Scientist: What surface of the target, a tail assembly chaperone, does this nanobody cover?

Colleague: A stretch of helices and an adjoining loop, mixing charged and hydrophobic side chains. All structures and binding outcomes here are computed predictions, not laboratory measurements.

Scientist: Here are the sequences, each numbered sequentially, without an antibody numbering scheme.

Target: MSDPKDHIEIKQDGETREIFMSFGLLNEITTMMGEPATAASVYFAPELRERVLLAALHQRSKTGKIQELLASLDDVDISISDMEELLAWEVDHAIGFFARSMERVVKTKGALEDLTRGASSLIGSQGSASKKQSSGR

Starting nanobody: EVQLLESGGGLVQPGGSLRLSCAASGRKLLQFDVAWFRQAPGKERELVSEIIGYNNTNYADSVKGRFTISRDNSKNTLYLQMNSLKPEDTAVYYCNAYLPYSDKNFNYWGQGTLVTVSS

Predicted structure:
Amino acid sequence: MSDPKDHIEIKQDGETREIFMSFGLLNEITTMMGEPATAASVYFAPELRERVLLAALHQRSKTGKIQELLASLDDVDISISDMEELLAWEVDHAIGFFARSMERVVKTKGALEDLTRGASSLIGSQGSASKKQSSGR
Amino acid sequence: EVQLLESGGGLVQPGGSLRLSCAASGRKLLQFDVAWFRQAPGKERELVSEIIGYNNTNYADSVKGRFTISRDNSKNTLYLQMNSLKPEDTAVYYCNAYLPYSDKNFNYWGQGTLVTVSS
Repeated sequence: MSDPKDHIEIKQDGETREIFMSFGLLNEITTMMGEPATAASVYFAPELRERVLLAALHQRSKTGKIQELLASLDDVDISISDMEELLAWEVDHAIGFFARSMERVVKTKGALEDLTRGASSLIGSQGSASKKQSSGR
Repeated sequence: EVQLLESGGGLVQPGGSLRLSCAASGRKLLQFDVAWFRQAPGKERELVSEIIGYNNTNYADSVKGRFTISRDNSKNTLYLQMNSLKPEDTAVYYCNAYLPYSDKNFNYWGQGTLVTVSS
């Protein structure tokens, strides 16, 4: 019925930890993967796998903002089974996001084609200046 | 937390090559999106190249085919190989490590290294 659960429980350093799929975490992992084919690679690409796992294991606020970085997977005691389940849960969320995003792209292209086919055919070389925002870097 | 130190800038003739390095300490660059920016005198800082996520590389149109960004995670170092240099590539080049969606805005910059392309 629904996509993967909003949260996952793992045992970290002997304590139960609940990790939520926030918008921030989802955006981070989908950006790392870039596209669905790369999502499948995560199981076999050690550096990508490490970064995806670290993204979920950082300390985050309730809104998903990273508050403290975990420097290394070696700094935590998490079973191999829990690491594998965490990774699979992250990948399932990313794939779900990519699938929903593709569906929206198809819908937008249909609407644009409808507008182009039947809409105003104004002499359409009017210049539009777009401003590029450079804040955040 | 994260310190970035660029090196490899210098004076080079048009058509020449340089390799910039950015050594990072404090945290693994693997955890960040990484980039090279440049700023020529009197101009705004502009993106030159970036690695987003695992293998998503992007290049500014003006450097595509001439510059190559790479990262060596074992040395925690980001590189920019610059070939076929032109006078318009003259700028201070900055290393950047960035991670959005953070309360602390993990966005780190090096001090820059000057590249001068002139005969």

The starting design is our baseline. What does Y101F+F106L do in CDR3?

Colleague: The start has no reliable pose, so neither old residue has known contacts. Predicted affinity decreases. The variant is equally hard to place, leaving the drop unexplained.

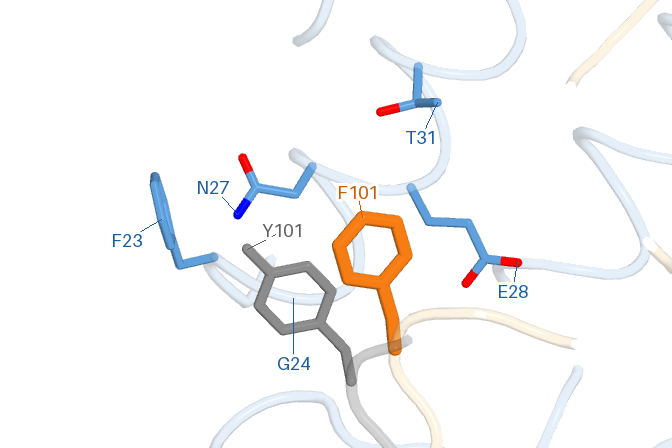
Y101F near target F23, G24, N27, E28 and T31, with the old side chain gray, the new one orange and target residues blue. In every panel, a dashed line is a polar contact in that particular model; some don't hold up in repeat predictions, and the text doesn't count them.

Scientist: And E50D+I52Q in CDR2, together with S102W in CDR3?

Colleague: Again there are no starting contacts to go on. This trial comes out behind in the prediction, still without a settled pose, and is dropped.

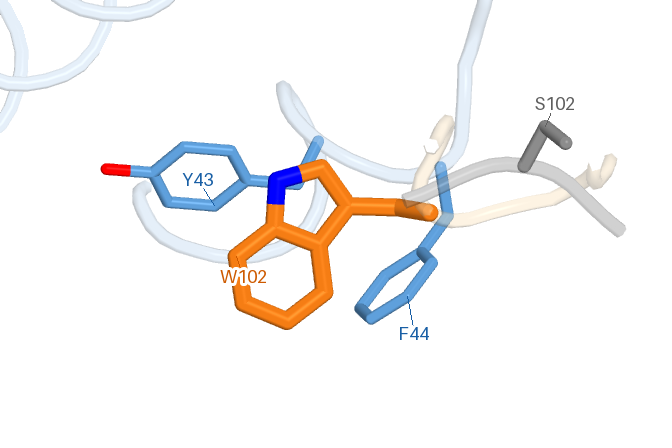
S102W near target Y43 and F44, with the old binder laid onto the new pose.

Scientist: What about N55S in CDR2?

Colleague: The asparagine has no dependable contacts. Predicted affinity is essentially unchanged and the pose stays uncertain, so the baseline stands.

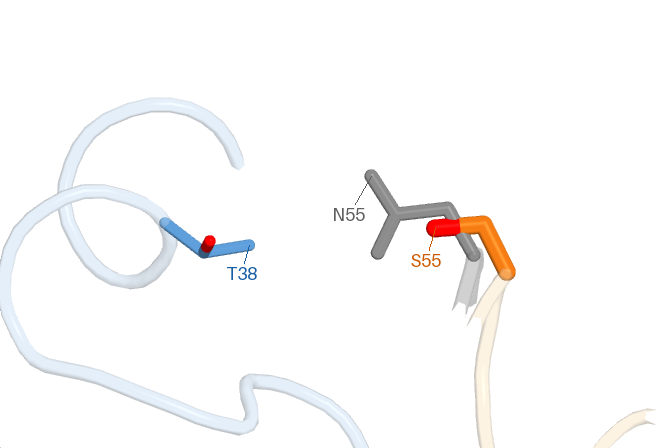
N55S near target T38.

Scientist: How does R27V+L30F+L99M fare, across CDR1 and CDR3?

Colleague: None of the old residues has an established partner. The variant is predicted to bind more tightly and becomes the baseline, now with a credible pose. F30 lies against target E50, R51 and L54, with a backbone hydrogen bond to R51. M99 meets target I66 and L69, while V27 has no consistent contact. Hydrophobic packing on both helix and loop may anchor it, though no single swap can take the credit.

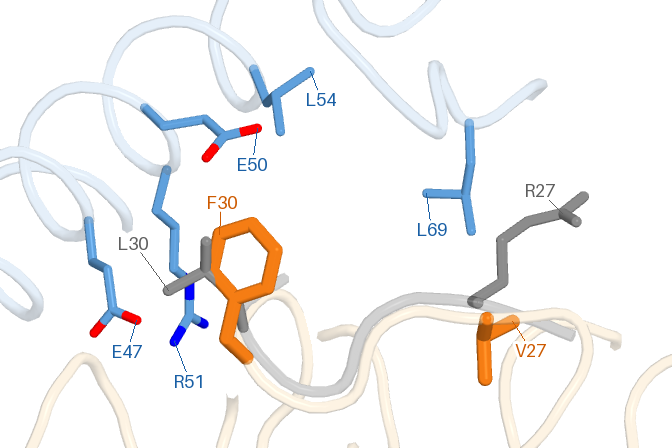
L30F and R27V with target E47, E50, R51, L54 and L69.

Scientist: What happens with F30R+D103G?

Colleague: F30 holds that helix, and D103 in CDR3 shares a backbone hydrogen bond with target I66. Predicted affinity decreases sharply, and the pose becomes unreliable. Arginine may clash in charge with target R51, or glycine may loosen CDR3. The baseline stays.

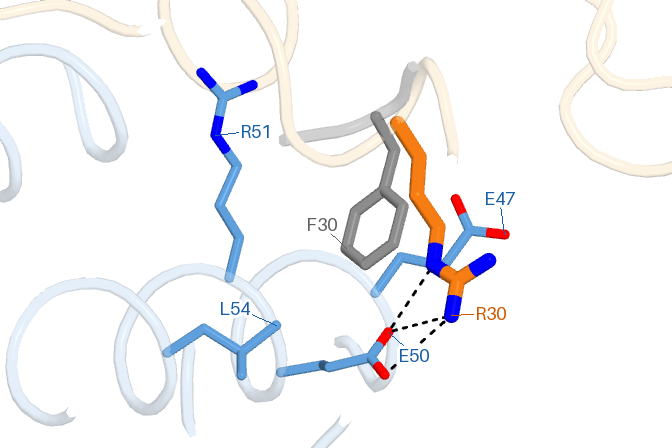
F30R with target E47, E50, R51 and L54.

Scientist: And S102L alone?

Colleague: The serine rests against target I66. Leucine comes out behind in the prediction and is not kept. No clear pose remains, perhaps because this spot has little room for a larger side chain.

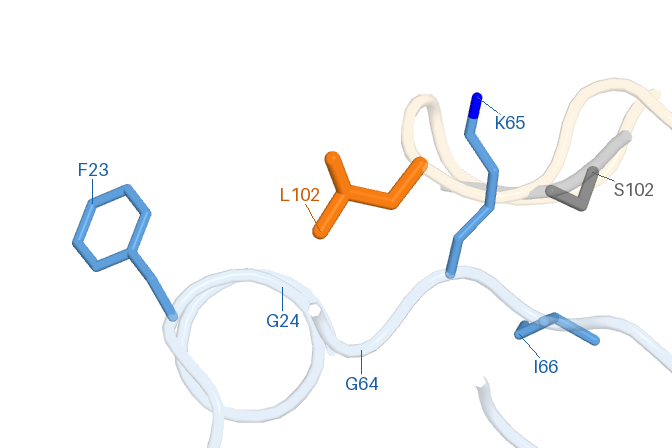
S102L near target G64, K65 and I66, with the variant laid onto the earlier pose.

Scientist: What does Q31M+Y101E do?

Colleague: Q31 in CDR1 touches target L54 and hydrogen-bonds to H58 and the backbone of L70 and A71, while its own backbone bonds to R51. Y101 covers target G24, N27 and E28, with a backbone bond to I66. Predicted affinity increases, making this the baseline. M31 keeps the R51 bond and touches target A71. E101 retains the G24, E28 and I66 contacts and adds a salt bridge to target K65, although binder D103 loses its I66 bond. The charge pair plausibly helps, but the swaps come together.

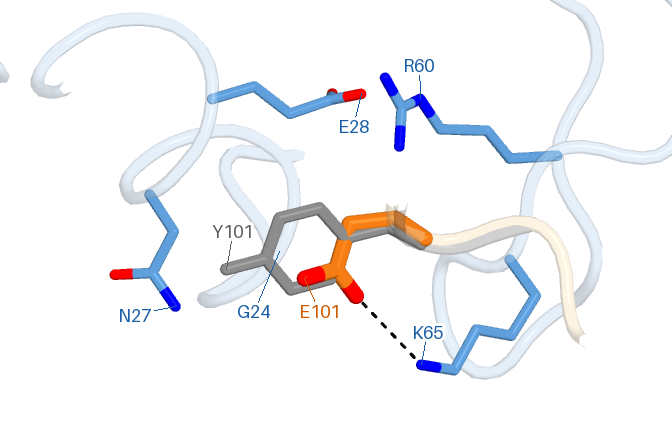
Y101E with target G24, N27, E28, R60 and K65, with the old binder laid onto the new pose.

Scientist: How about N96S, at the base of CDR3?

Colleague: N96 hydrogen-bonds to R137, the target's terminal residue. The variant is predicted to bind more weakly, so N96 stays. Serine seems too short to reach. Binder E50 also loses its salt bridge to R137, and binder Y54 leaves target M32 and E47, which small gains elsewhere apparently cannot offset.

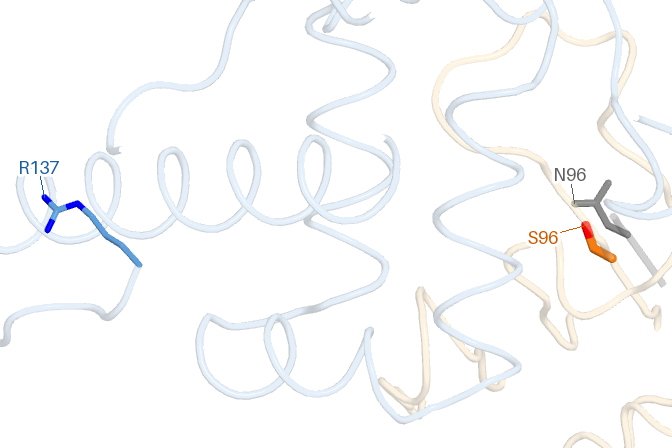
N96S with target R137.

Scientist: And M31T?

Colleague: M31 has its backbone bond to target R51 and its contact with A71. Threonine comes out ahead in the prediction and joins the baseline, though it only grazes target R51 and L54. The neighbours shift: binder F30 trades packing on target R51 and L54 for E47, binder P100 reaches target E28, and binder N56 hydrogen-bonds to the backbone of target T31. Binder Y54 leaves target M32. A smaller residue may let the loops settle better.

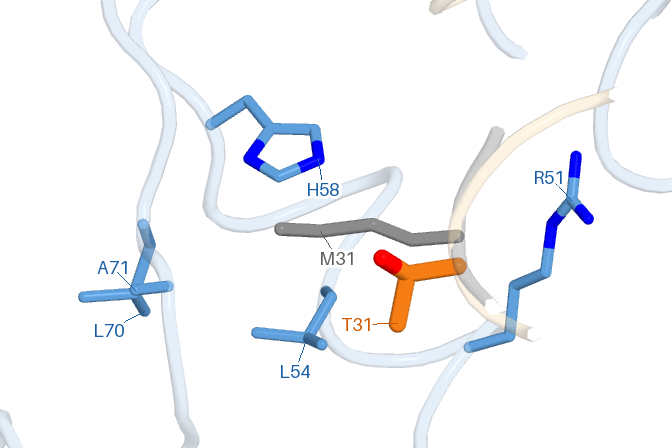
M31T with target R51, L54, H58, L70 and A71.

Scientist: What comes of Y98W+E101G+D103Y in CDR3?

Colleague: Y98 lies against target R137, and both E101 and D103 form salt bridges with target K65. Predicted affinity decreases steeply, and the baseline holds. W98 and Y103 find no stable partners, and G101 just brushes target E28. Removing both acids from the lysine is a likely cause, though three swaps share the loss.

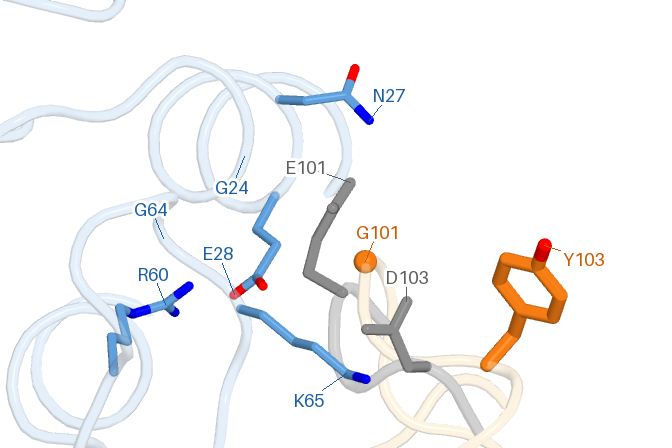
E101G and D103Y with target G24, N27, E28, R60, G64 and K65.

Scientist: And G53P+P100L?

Colleague: G53 in CDR2 makes a backbone hydrogen bond to target R51, and P100 touches target E28. The pair comes out far behind in the prediction, with no trustworthy pose, and is discarded. Glycine and proline both shape the backbone, so either swap could distort its loop.

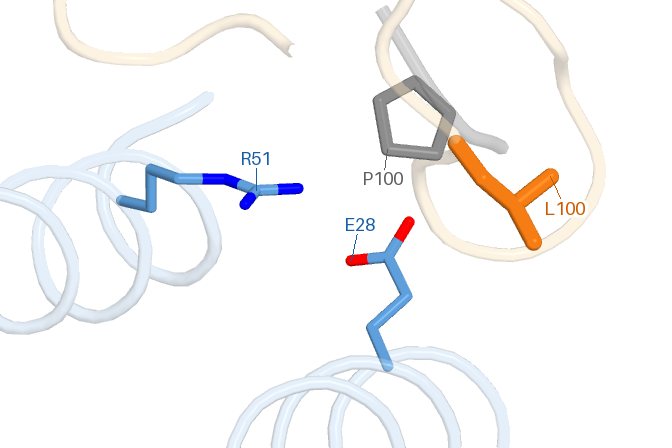
P100L with target E28 and R51.

Scientist: What about F30S+S102P?

Colleague: F30 now sits on target E47 and E50, still bonded to R51, while S102 only skims target I66. This variant is predicted to bind much more weakly and cannot be placed reliably. The missing ring or a kinked CDR3 could be responsible. Neither swap is kept.

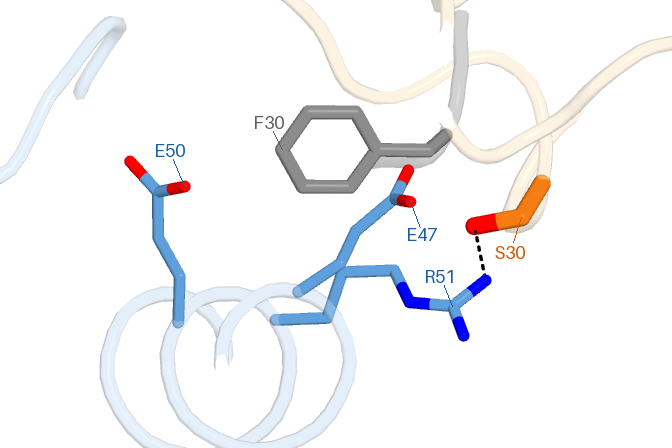
F30S, from the paired swap, with target E47, E50 and R51.

Scientist: And F30S by itself?

Colleague: It replaces the same ring on the same helix. Predicted affinity again decreases greatly, so F30 stays. Serine hardly reaches target R51, and binder N56 and P100 lose their contacts, though binder T31 and F32 gain some packing. That isolates position 30, where the ring seems to seat the wider interface.

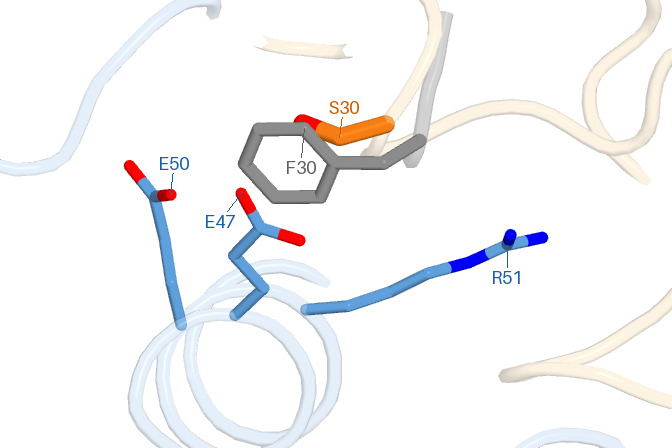
F30S alone with target E47, E50 and R51.

Scientist: What does V27W do in CDR1?

Colleague: The valine has no lasting contact with the target. Tryptophan is predicted to bind more tightly and enters the baseline. It spreads over target L69, L70 and A71, and binder F32 also meets L69. The large ring probably covers a hydrophobic patch beyond valine's reach.

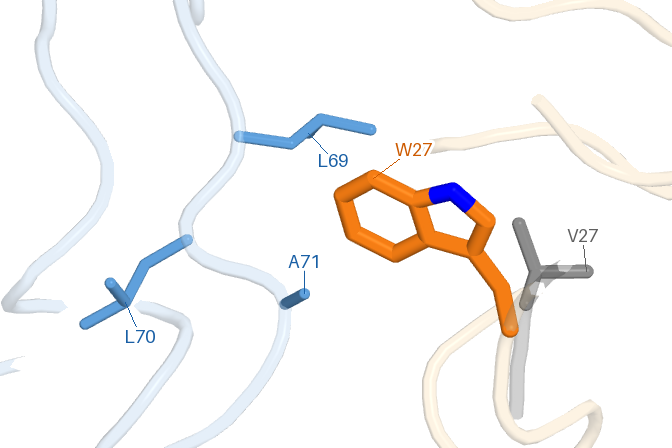
V27W with target L69, L70 and A71.

Scientist: How does E101D+S102E turn out?

Colleague: E101 touches target G24 and E28, hydrogen-bonds to N27 and I66, and pairs with K65. S102 lightly touches target K65 and I66. The trial comes out far behind in the prediction, loses its defined pose and is set aside. Aspartate may be too short, or glutamate too bulky at 102, so negative charge alone seems insufficient.

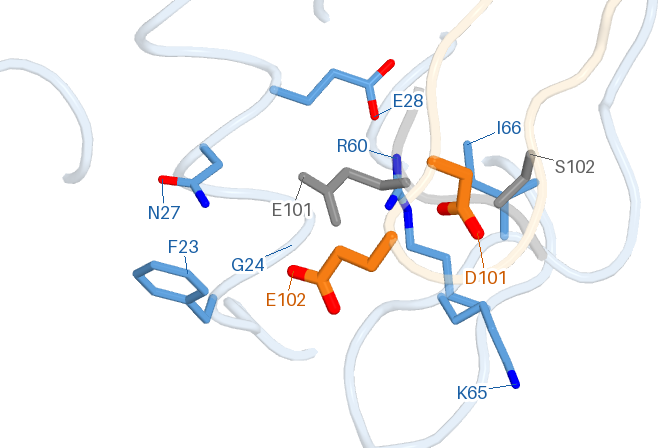
E101D and S102E with target G24, N27, E28, R60, K65 and I66.

Scientist: And Y54T+F106L?

Colleague: Y54 in CDR2 lies on target E47 and L48, hydrogen-bonding to E47. F106 in CDR3 covers target I66, Q67 and L69. Predicted affinity decreases heavily, and the baseline remains. The pose is no longer dependable, probably because smaller residues cover less surface, but the two effects cannot be separated.

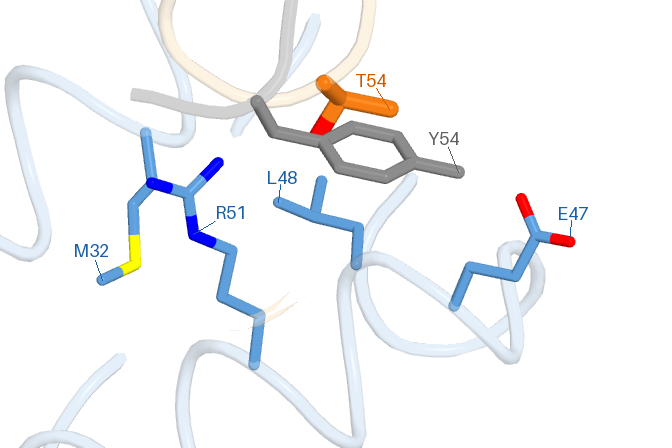
Y54T with target M32, E47, L48 and R51.

Scientist: What about E101F?

Colleague: The glutamate links target N27 with K65 and I66, beside G24 and E28. Phenylalanine is predicted to bind far more weakly and is not adopted. It keeps the I66 backbone bond and packs against target N27 and E28, but makes no salt bridge or hydrogen bond to N27. Binder I52 and P100 also lose contacts. This suggests glutamate's polar interactions matter more than bulk.

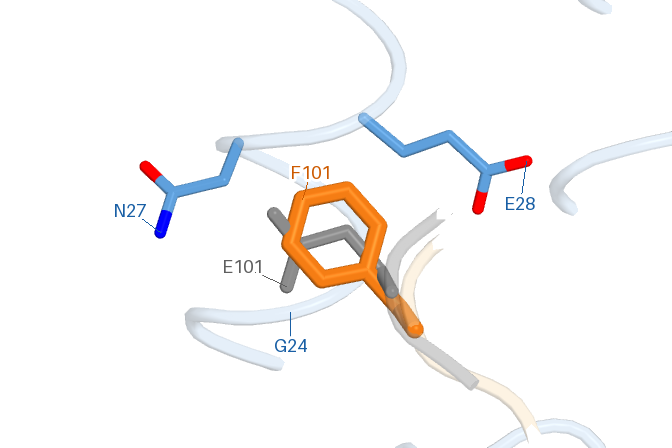
E101F with target G24, N27 and E28, with the old binder laid onto the new pose.

Scientist: Which design is best overall?

Colleague: The one carrying R27W+L30F+Q31T+L99M+Y101E. It comes out far ahead of the start in the prediction, with a confidently modelled interface.

Its sequence: EVQLLESGGGLVQPGGSLRLSCAASGWKLFTFDVAWFRQAPGKERELVSEIIGYNNTNYADSVKGRFTISRDNSKNTLYLQMNSLKPEDTAVYYCNAYMPESDKNFNYWGQGTLVTVSS

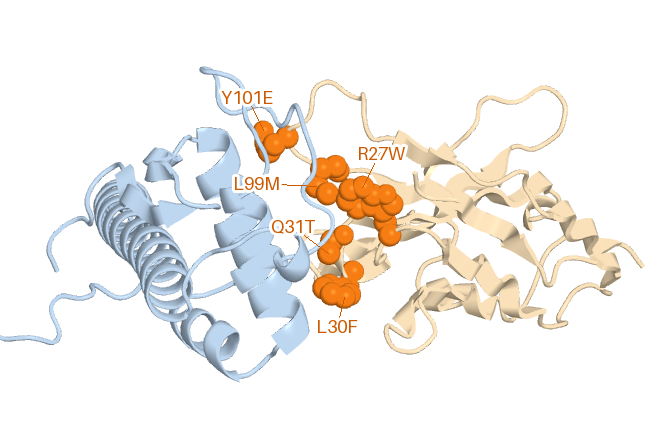
The final complex, target pale blue and binder pale orange, with side chains that differ from the start as orange spheres.

Scientist: So what does this target want from a binder?

Colleague: The predictions favor an aromatic ring at binder position 30 against target E47 and E50, a large ring at 27 over target L69 to A71, and glutamate at 101 reaching target K65 and N27. They prefer compact threonine to methionine at 31.

Binder M99 and F106 add hydrophobic cover on target I66 and L69, Y54 meets target E47 and L48, and K28 and D33 form salt bridges with target E50 and R51, respectively. None of these is tested alone.

The predictions disfavor serine at 30 or 96, phenylalanine at 101 and leucine at 102. On evidence from combined swaps only, they also argue against shrinking binder Y54 and F106 or disturbing the loop-shaping G53 and P100.